The target is a lysozyme from Bacteroidales, possibly one domain of the full protein. The site is mostly an extended loop, flanked by helical residues, that mixes leucines and prolines with polar side chains.

Target sequence: MSRWILSVALLLSAGPIRAQDARFESAVTCIKRYEGMHDHRHLPYVGYGHKLLLGESFPAMTEKLADSLLRADLRKKCAVFRRFGADSLLLGVLAYNVGEYRLLGYGTQPKSRLVRKLEAGDRDIHSEYTAFCHYKGKAVSSIRRRREEEFKILFIK

The starting design is a helical minibinder of 87 residues: MSEELIEEMKEFLVEELGANEEELEKFIEELEEAMEKNKGADEIVLGQAYFKAYDEFLIGKGYTEEDLENYDYDGFNELLEMLEEEN

Modelled complex:
Amino acid sequence: MSRWILSVALLLSAGPIRAQDARFESAVTCIKRYEGMHDHRHLPYVGYGHKLLLGESFPAMTEKLADSLLRADLRKKCAVFRRFGADSLLLGVLAYNVGEYRLLGYGTQPKSRLVRKLEAGDRDIHSEYTAFCHYKGKAVSSIRRRREEEFKILFIK
Amino acid sequence: MSEELIEEMKEFLVEELGANEEELEKFIEELEEAMEKNKGADEIVLGQAYFKAYDEFLIGKGYTEEDLENYDYDGFNELLEMLEEEN
Repeated sequence: MSRWILSVALLLSAGPIRAQDARFESAVTCIKRYEGMHDHRHLPYVGYGHKLLLGESFPAMTEKLADSLLRADLRKKCAVFRRFGADSLLLGVLAYNVGEYRLLGYGTQPKSRLVRKLEAGDRDIHSEYTAFCHYKGKAVSSIRRRREEEFKILFIK
Repeated sequence: MSEELIEEMKEFLVEELGANEEELEKFIEELEEAMEKNKGADEIVLGQAYFKAYDEFLIGKGYTEEDLENYDYDGFNELLEMLEEEN
């Protein structure tokens, strides 16, 4: 009896962990597709968009190293949004590309409408998410397509 | 570095960061020293040395590590591309 109860509890807790792992892997794959492997012209960014920190040097960037850096950086961004629960991955992926201050605000920079809506429990955020598609003030269709794919694969209604 | 590129670099640093003449001369010297120390290195190694020097300059202007993570390097990178074309 007690062995059965323990087995059921372990299976139930393992299910949500596996679903989160699959979504994380989908996010990693998505980032790699849109970032691509950086060359010297993308400095100070290397690999799949890792910003070189002071004291870092990567004279040879392998896929294994680039993957490891991406995963560490993405986890760090997701942790910034831990209080958003299941939305932390969507927000972390966006912040990986645009920075968390564009979402959370800083100093005189206001909090984004996206984050304000999520804090209010408003799940109708597609427009707010895909609005993060500008480069130097101009809307860019390729960036909007990236936002659309990210939203499609990562948003939980 | 050519005199033309040095002048473009100085104009950029004034416009972007408000650098004074002493800061400009010091940075140009540091950048040229990085070029000499890494003479013959591949583009990745040399580029990393240039961006290290630039990050140190930004820190001297009051930028925090978090500011650097969000900094737009496009302007400086364009100047480095011109430097590569000269060499």

Every structure and binding outcome here is computed, not measured. Each mutant is compared with the parent sequence, the best design so far.

Would V45->I + Y73->F likely compromise the binder's hold on the target? Yes, it probably would. In the parent sequence, V45 rests on target P59, and Y73, in a binder loop, lies against target P44 and K51. The mutant cannot be placed reliably, and neither mutation can be blamed alone.

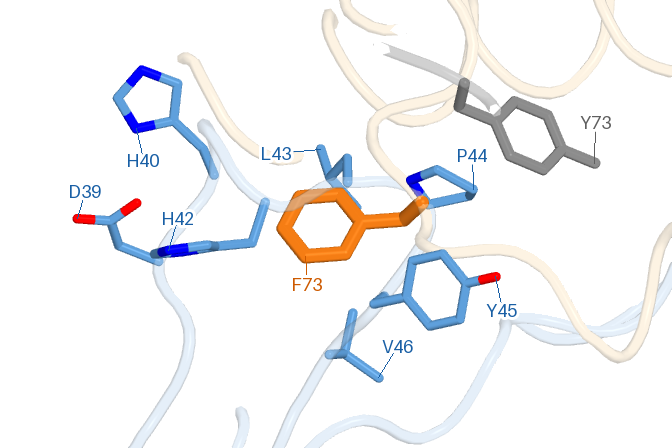
Y73->F overlaid on the parent's pose near target L43, P44 and Y45, with the old side chain gray, the new one orange and target residues blue. Dashes in these pictures mark polar contacts in a single prediction; some don't hold up in repeat predictions, and the text doesn't count them.

Suppose Y73->W is introduced: what happens to binding? Probably very little, so tyrosine stays. Tryptophan covers the same target residues, P44 and K51, suggesting that another large aromatic ring can do the job.

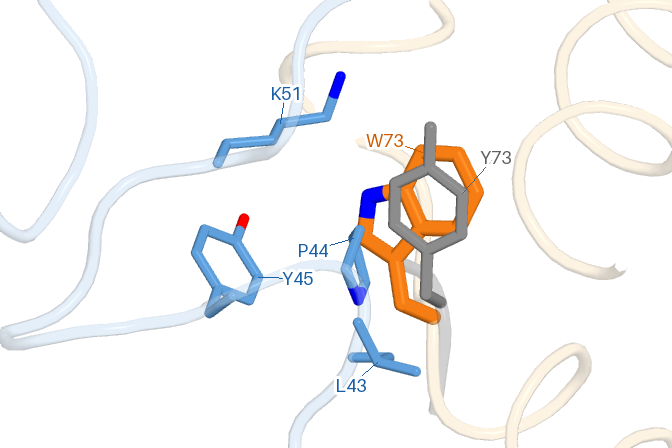
Y73->W beside target L43, P44, Y45 and K51.

Does D55->Q + E84->D hurt binding? No, it is predicted to help, and both mutations enter the parent sequence. On binder helix 3, Q55 gives up a salt bridge to target K51 but stays against target L54. On helix 5, the shorter D84 keeps the hydrogen bond to target H40. The backbone of binder E69 now bonds to target K51, which may offset the lost bridge, though neither mutation can be credited separately.

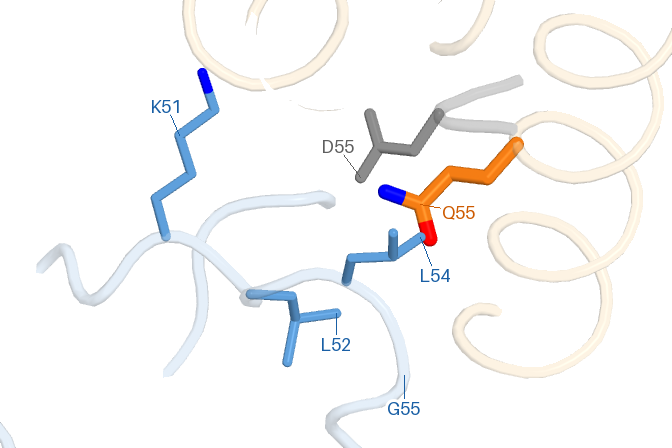
D55->Q beside target K51, L52, L54 and G55.

Is G47->I + F76->M likely to loosen the binder's grip? Yes, the predicted loss is large. Binder G47 only grazes target L43, while binder F76 presses against it. Isoleucine may crowd that space, or methionine may replace the ring poorly, but there is no dependable model of the complex to decide.

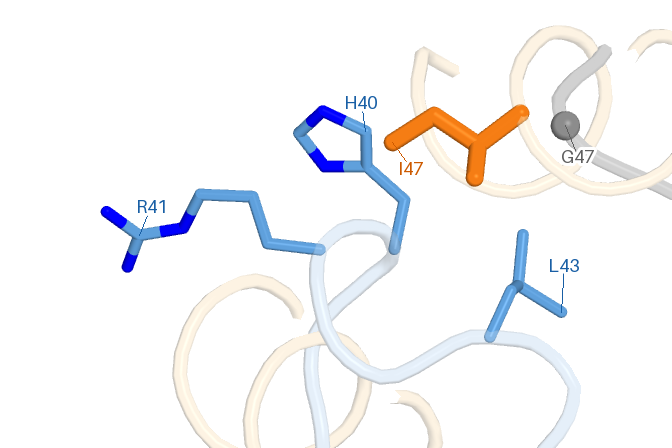
G47->I overlaid on the parent's pose near target H40, R41 and L43.

What happens to binding if we introduce N77->Q? It likely improves, and the mutation is kept. From binder helix 5, asparagine hydrogen-bonds to the backbone of target L43, whereas glutamine reaches the backbones of both H42 and L43. Its extra methylene plausibly gives the amide the reach it needs.

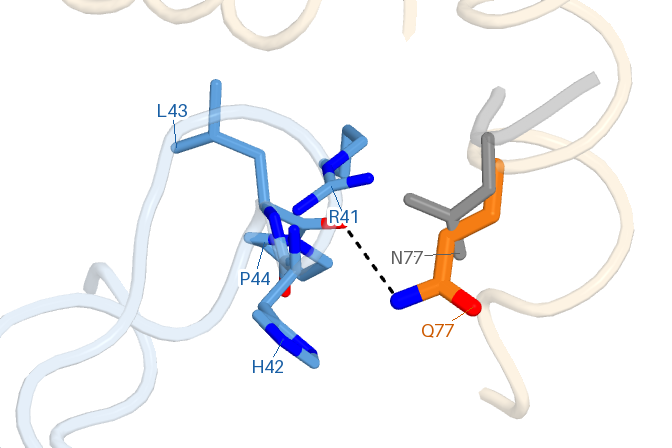
N77->Q beside target R41, H42, L43 and P44.

Does Y73->E + L80->V hurt binding? Yes, severely, according to the prediction. Binder E73 still touches target P44 and K51 and even forms a salt bridge with the lysine, while binder position 80 trades target L43 for H40. The new charge pair may not repay the loss of an aromatic ring and a leucine contact, although the two effects cannot be separated.

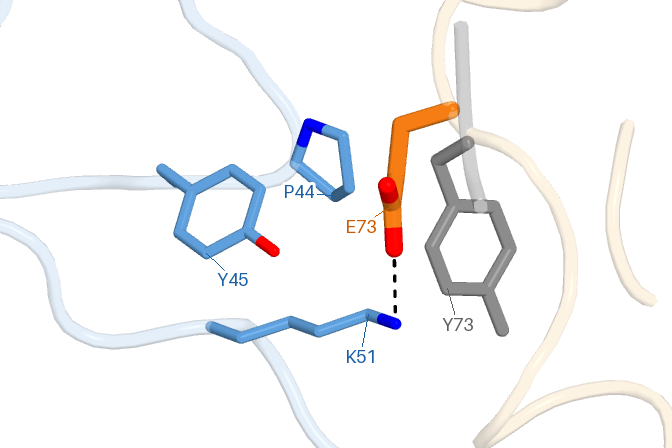
Y73->E beside target P44, Y45 and K51.

Would Q48->F compromise the binder's hold? Yes, probably by a wide margin. Q48, on binder helix 3, lies against target L52 and F58 and hydrogen-bonds to S57 and the F58 backbone. Phenylalanine touches all three, plus target L43, but its ring cannot make those bonds. Binder V45 also loses touch with target P59.

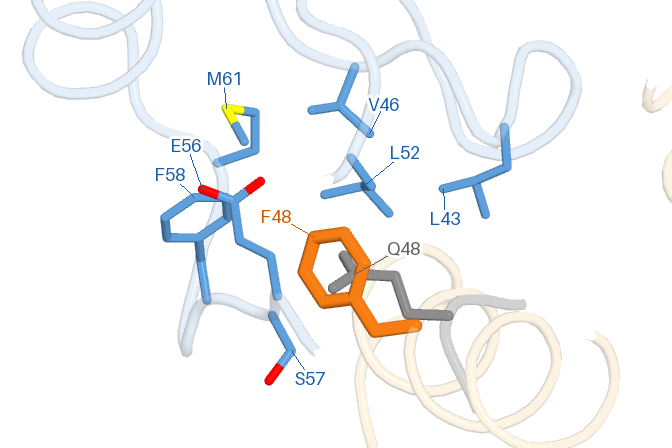
Q48->F among target L43, L52, S57 and F58.

Suppose the mutation is Q48->L instead: how does binding respond? It probably weakens. Leucine gives up glutamine's contacts and settles on target P59, which binder V45 again leaves. With both hydrophobic replacements faring worse, the amide's hydrogen bonding looks valuable here.

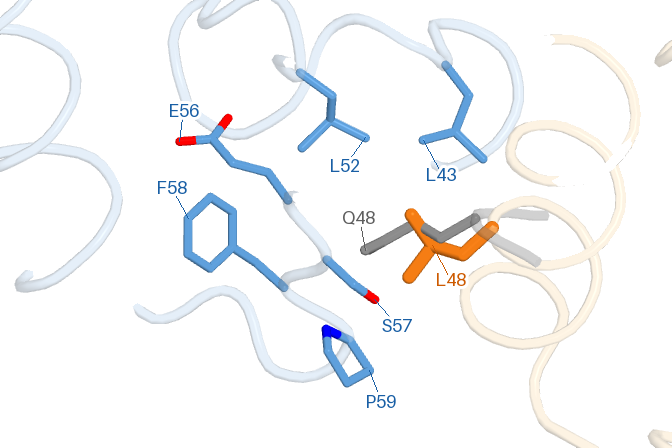
Q48->L among target L52, S57, F58 and P59.

Does E43->L + F51->G harm binding? Yes, predicted binding falls sharply. In the parent sequence, binder E43 hydrogen-bonds to target H40, and binder F51 nestles against target P44 and L52. Glycine removes that ring and can destabilize a helix, a plausible cause, but the mutant has no trustworthy bound structure and the leucine may contribute too.

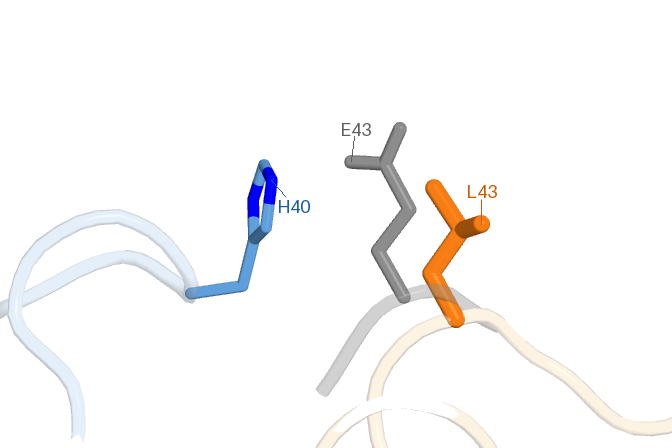
E43->L overlaid on the parent's pose near target H40.

Would I44->F weaken the hold on the target? Unlikely; the hold probably tightens, and this mutant becomes the parent sequence. On binder helix 3, isoleucine touches target H40 and L43, whereas phenylalanine reaches target V46, F58, A60 and M61. The larger ring appears to find a hydrophobic patch that isoleucine leaves unused.

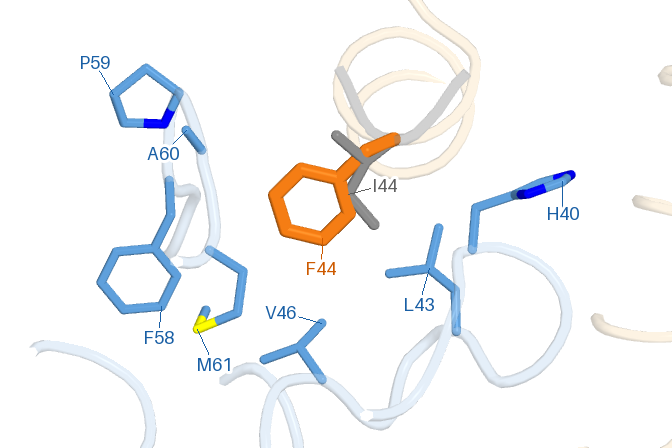
I44->F among target H40, L43, V46, F58, A60 and M61.

If G47->A + D84->Q is introduced, what becomes of binding? It probably weakens. Binder A47 gains contact with target L43, but binder L80 loses its own, and Q84 merely brushes target H40 and R41 where aspartate had a hydrogen bond to H40. Either the missing bond or the rearranged packing could be responsible.

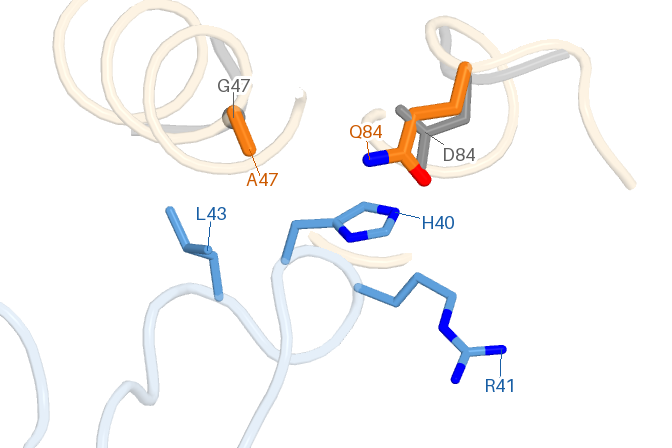
G47->A + D84->Q near target H40, R41 and L43.

Does E43->P + L79->I hurt binding? No, predicted binding is essentially unchanged, and the parent sequence stands. Proline leans on target H40 just as glutamate now does, and binder position 79 makes no lasting target contact with either side chain.

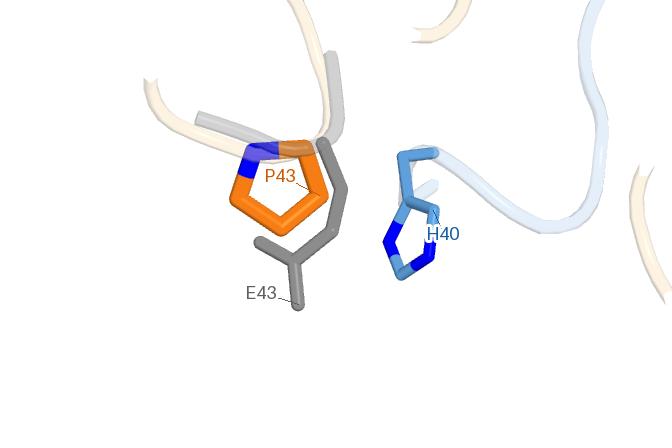
E43->P, from the double mutant, beside target H40.

Would F76->L compromise the binder's grip? Yes, the expected loss is large. On binder helix 5, leucine keeps the contact with target L43 and adds P44, so the contacts do not explain the drop. The ring's size or shape may matter, perhaps also for the binder's own fold.

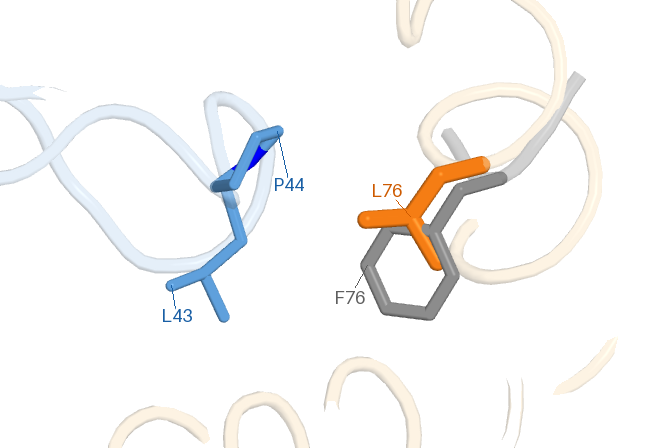
F76->L beside target L43 and P44.

Suppose E43->P is made on its own: what happens to binding? Probably little changes, and glutamate stays. The contact with target H40 persists. Proline may be tolerated because this position lies early in binder helix 3, where it disrupts backbone hydrogen bonding least.

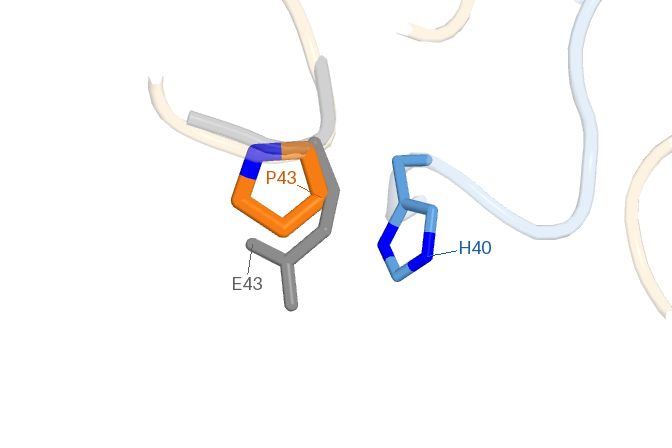
E43->P alone beside target H40.

Does Q55->D + Q77->N hurt binding? Yes, restoring these two starting residues carries a large predicted cost. Binder D55 touches target L54 without regaining its salt bridge, and binder N77 bonds to the backbone of target L43 but no longer H42. The bond from binder E69 to target K51 also disappears. The earlier single mutant suggests that position 77 accounts for some of the loss, while the share from position 55 is uncertain.

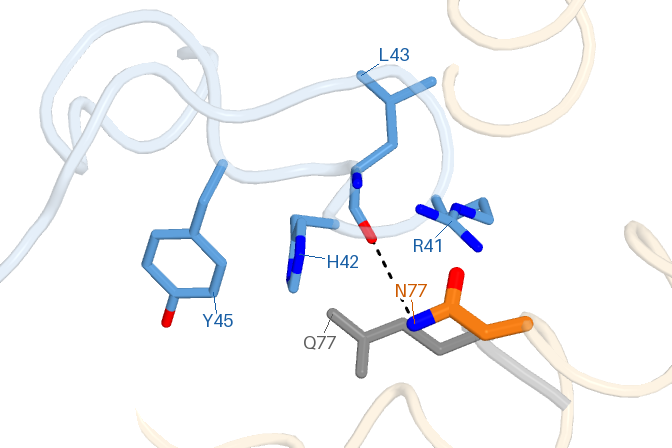
Q77->N beside target R41, H42, L43 and Y45.

The best design overall carries I44->F + D55->Q + N77->Q + E84->D. It is predicted to bind far better than the starting design, with a confidently modelled interface.

Final sequence: MSEELIEEMKEFLVEELGANEEELEKFIEELEEAMEKNKGADEFVLGQAYFKAYQEFLIGKGYTEEDLENYDYDGFQELLEMLDEEN

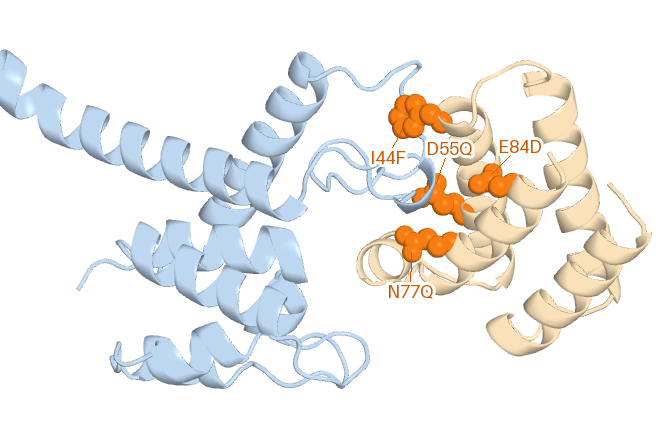
The final complex, with the target pale blue, the binder pale orange and the side chains that differ from the start as orange spheres.

For this target, the predictions favor aromatic side chains against the loop's nonpolar surfaces. Binder F44 meets the target patch of V46, F58, A60 and M61, binder F51 covers target P44 and L52, and binder F76 sits on target L43. Binder position 73 takes tyrosine or tryptophan against target P44 and K51.

They also favor glutamines that reach the target's backbone, with binder Q48 bonding to target F58 and binder Q77 to target H42 and L43. Binder Q55 and D84, against target L54 and H40 respectively, are supported as a pair. Binder position 43 tolerates proline, and position 79 appears to accept isoleucine.

The clearest changes to avoid are hydrophobic replacements for binder Q48 and leucine in place of F76. Enlarging binder G47, shortening L80 or removing the ring at 51 or 73 also looks risky, though that evidence comes only from double mutants.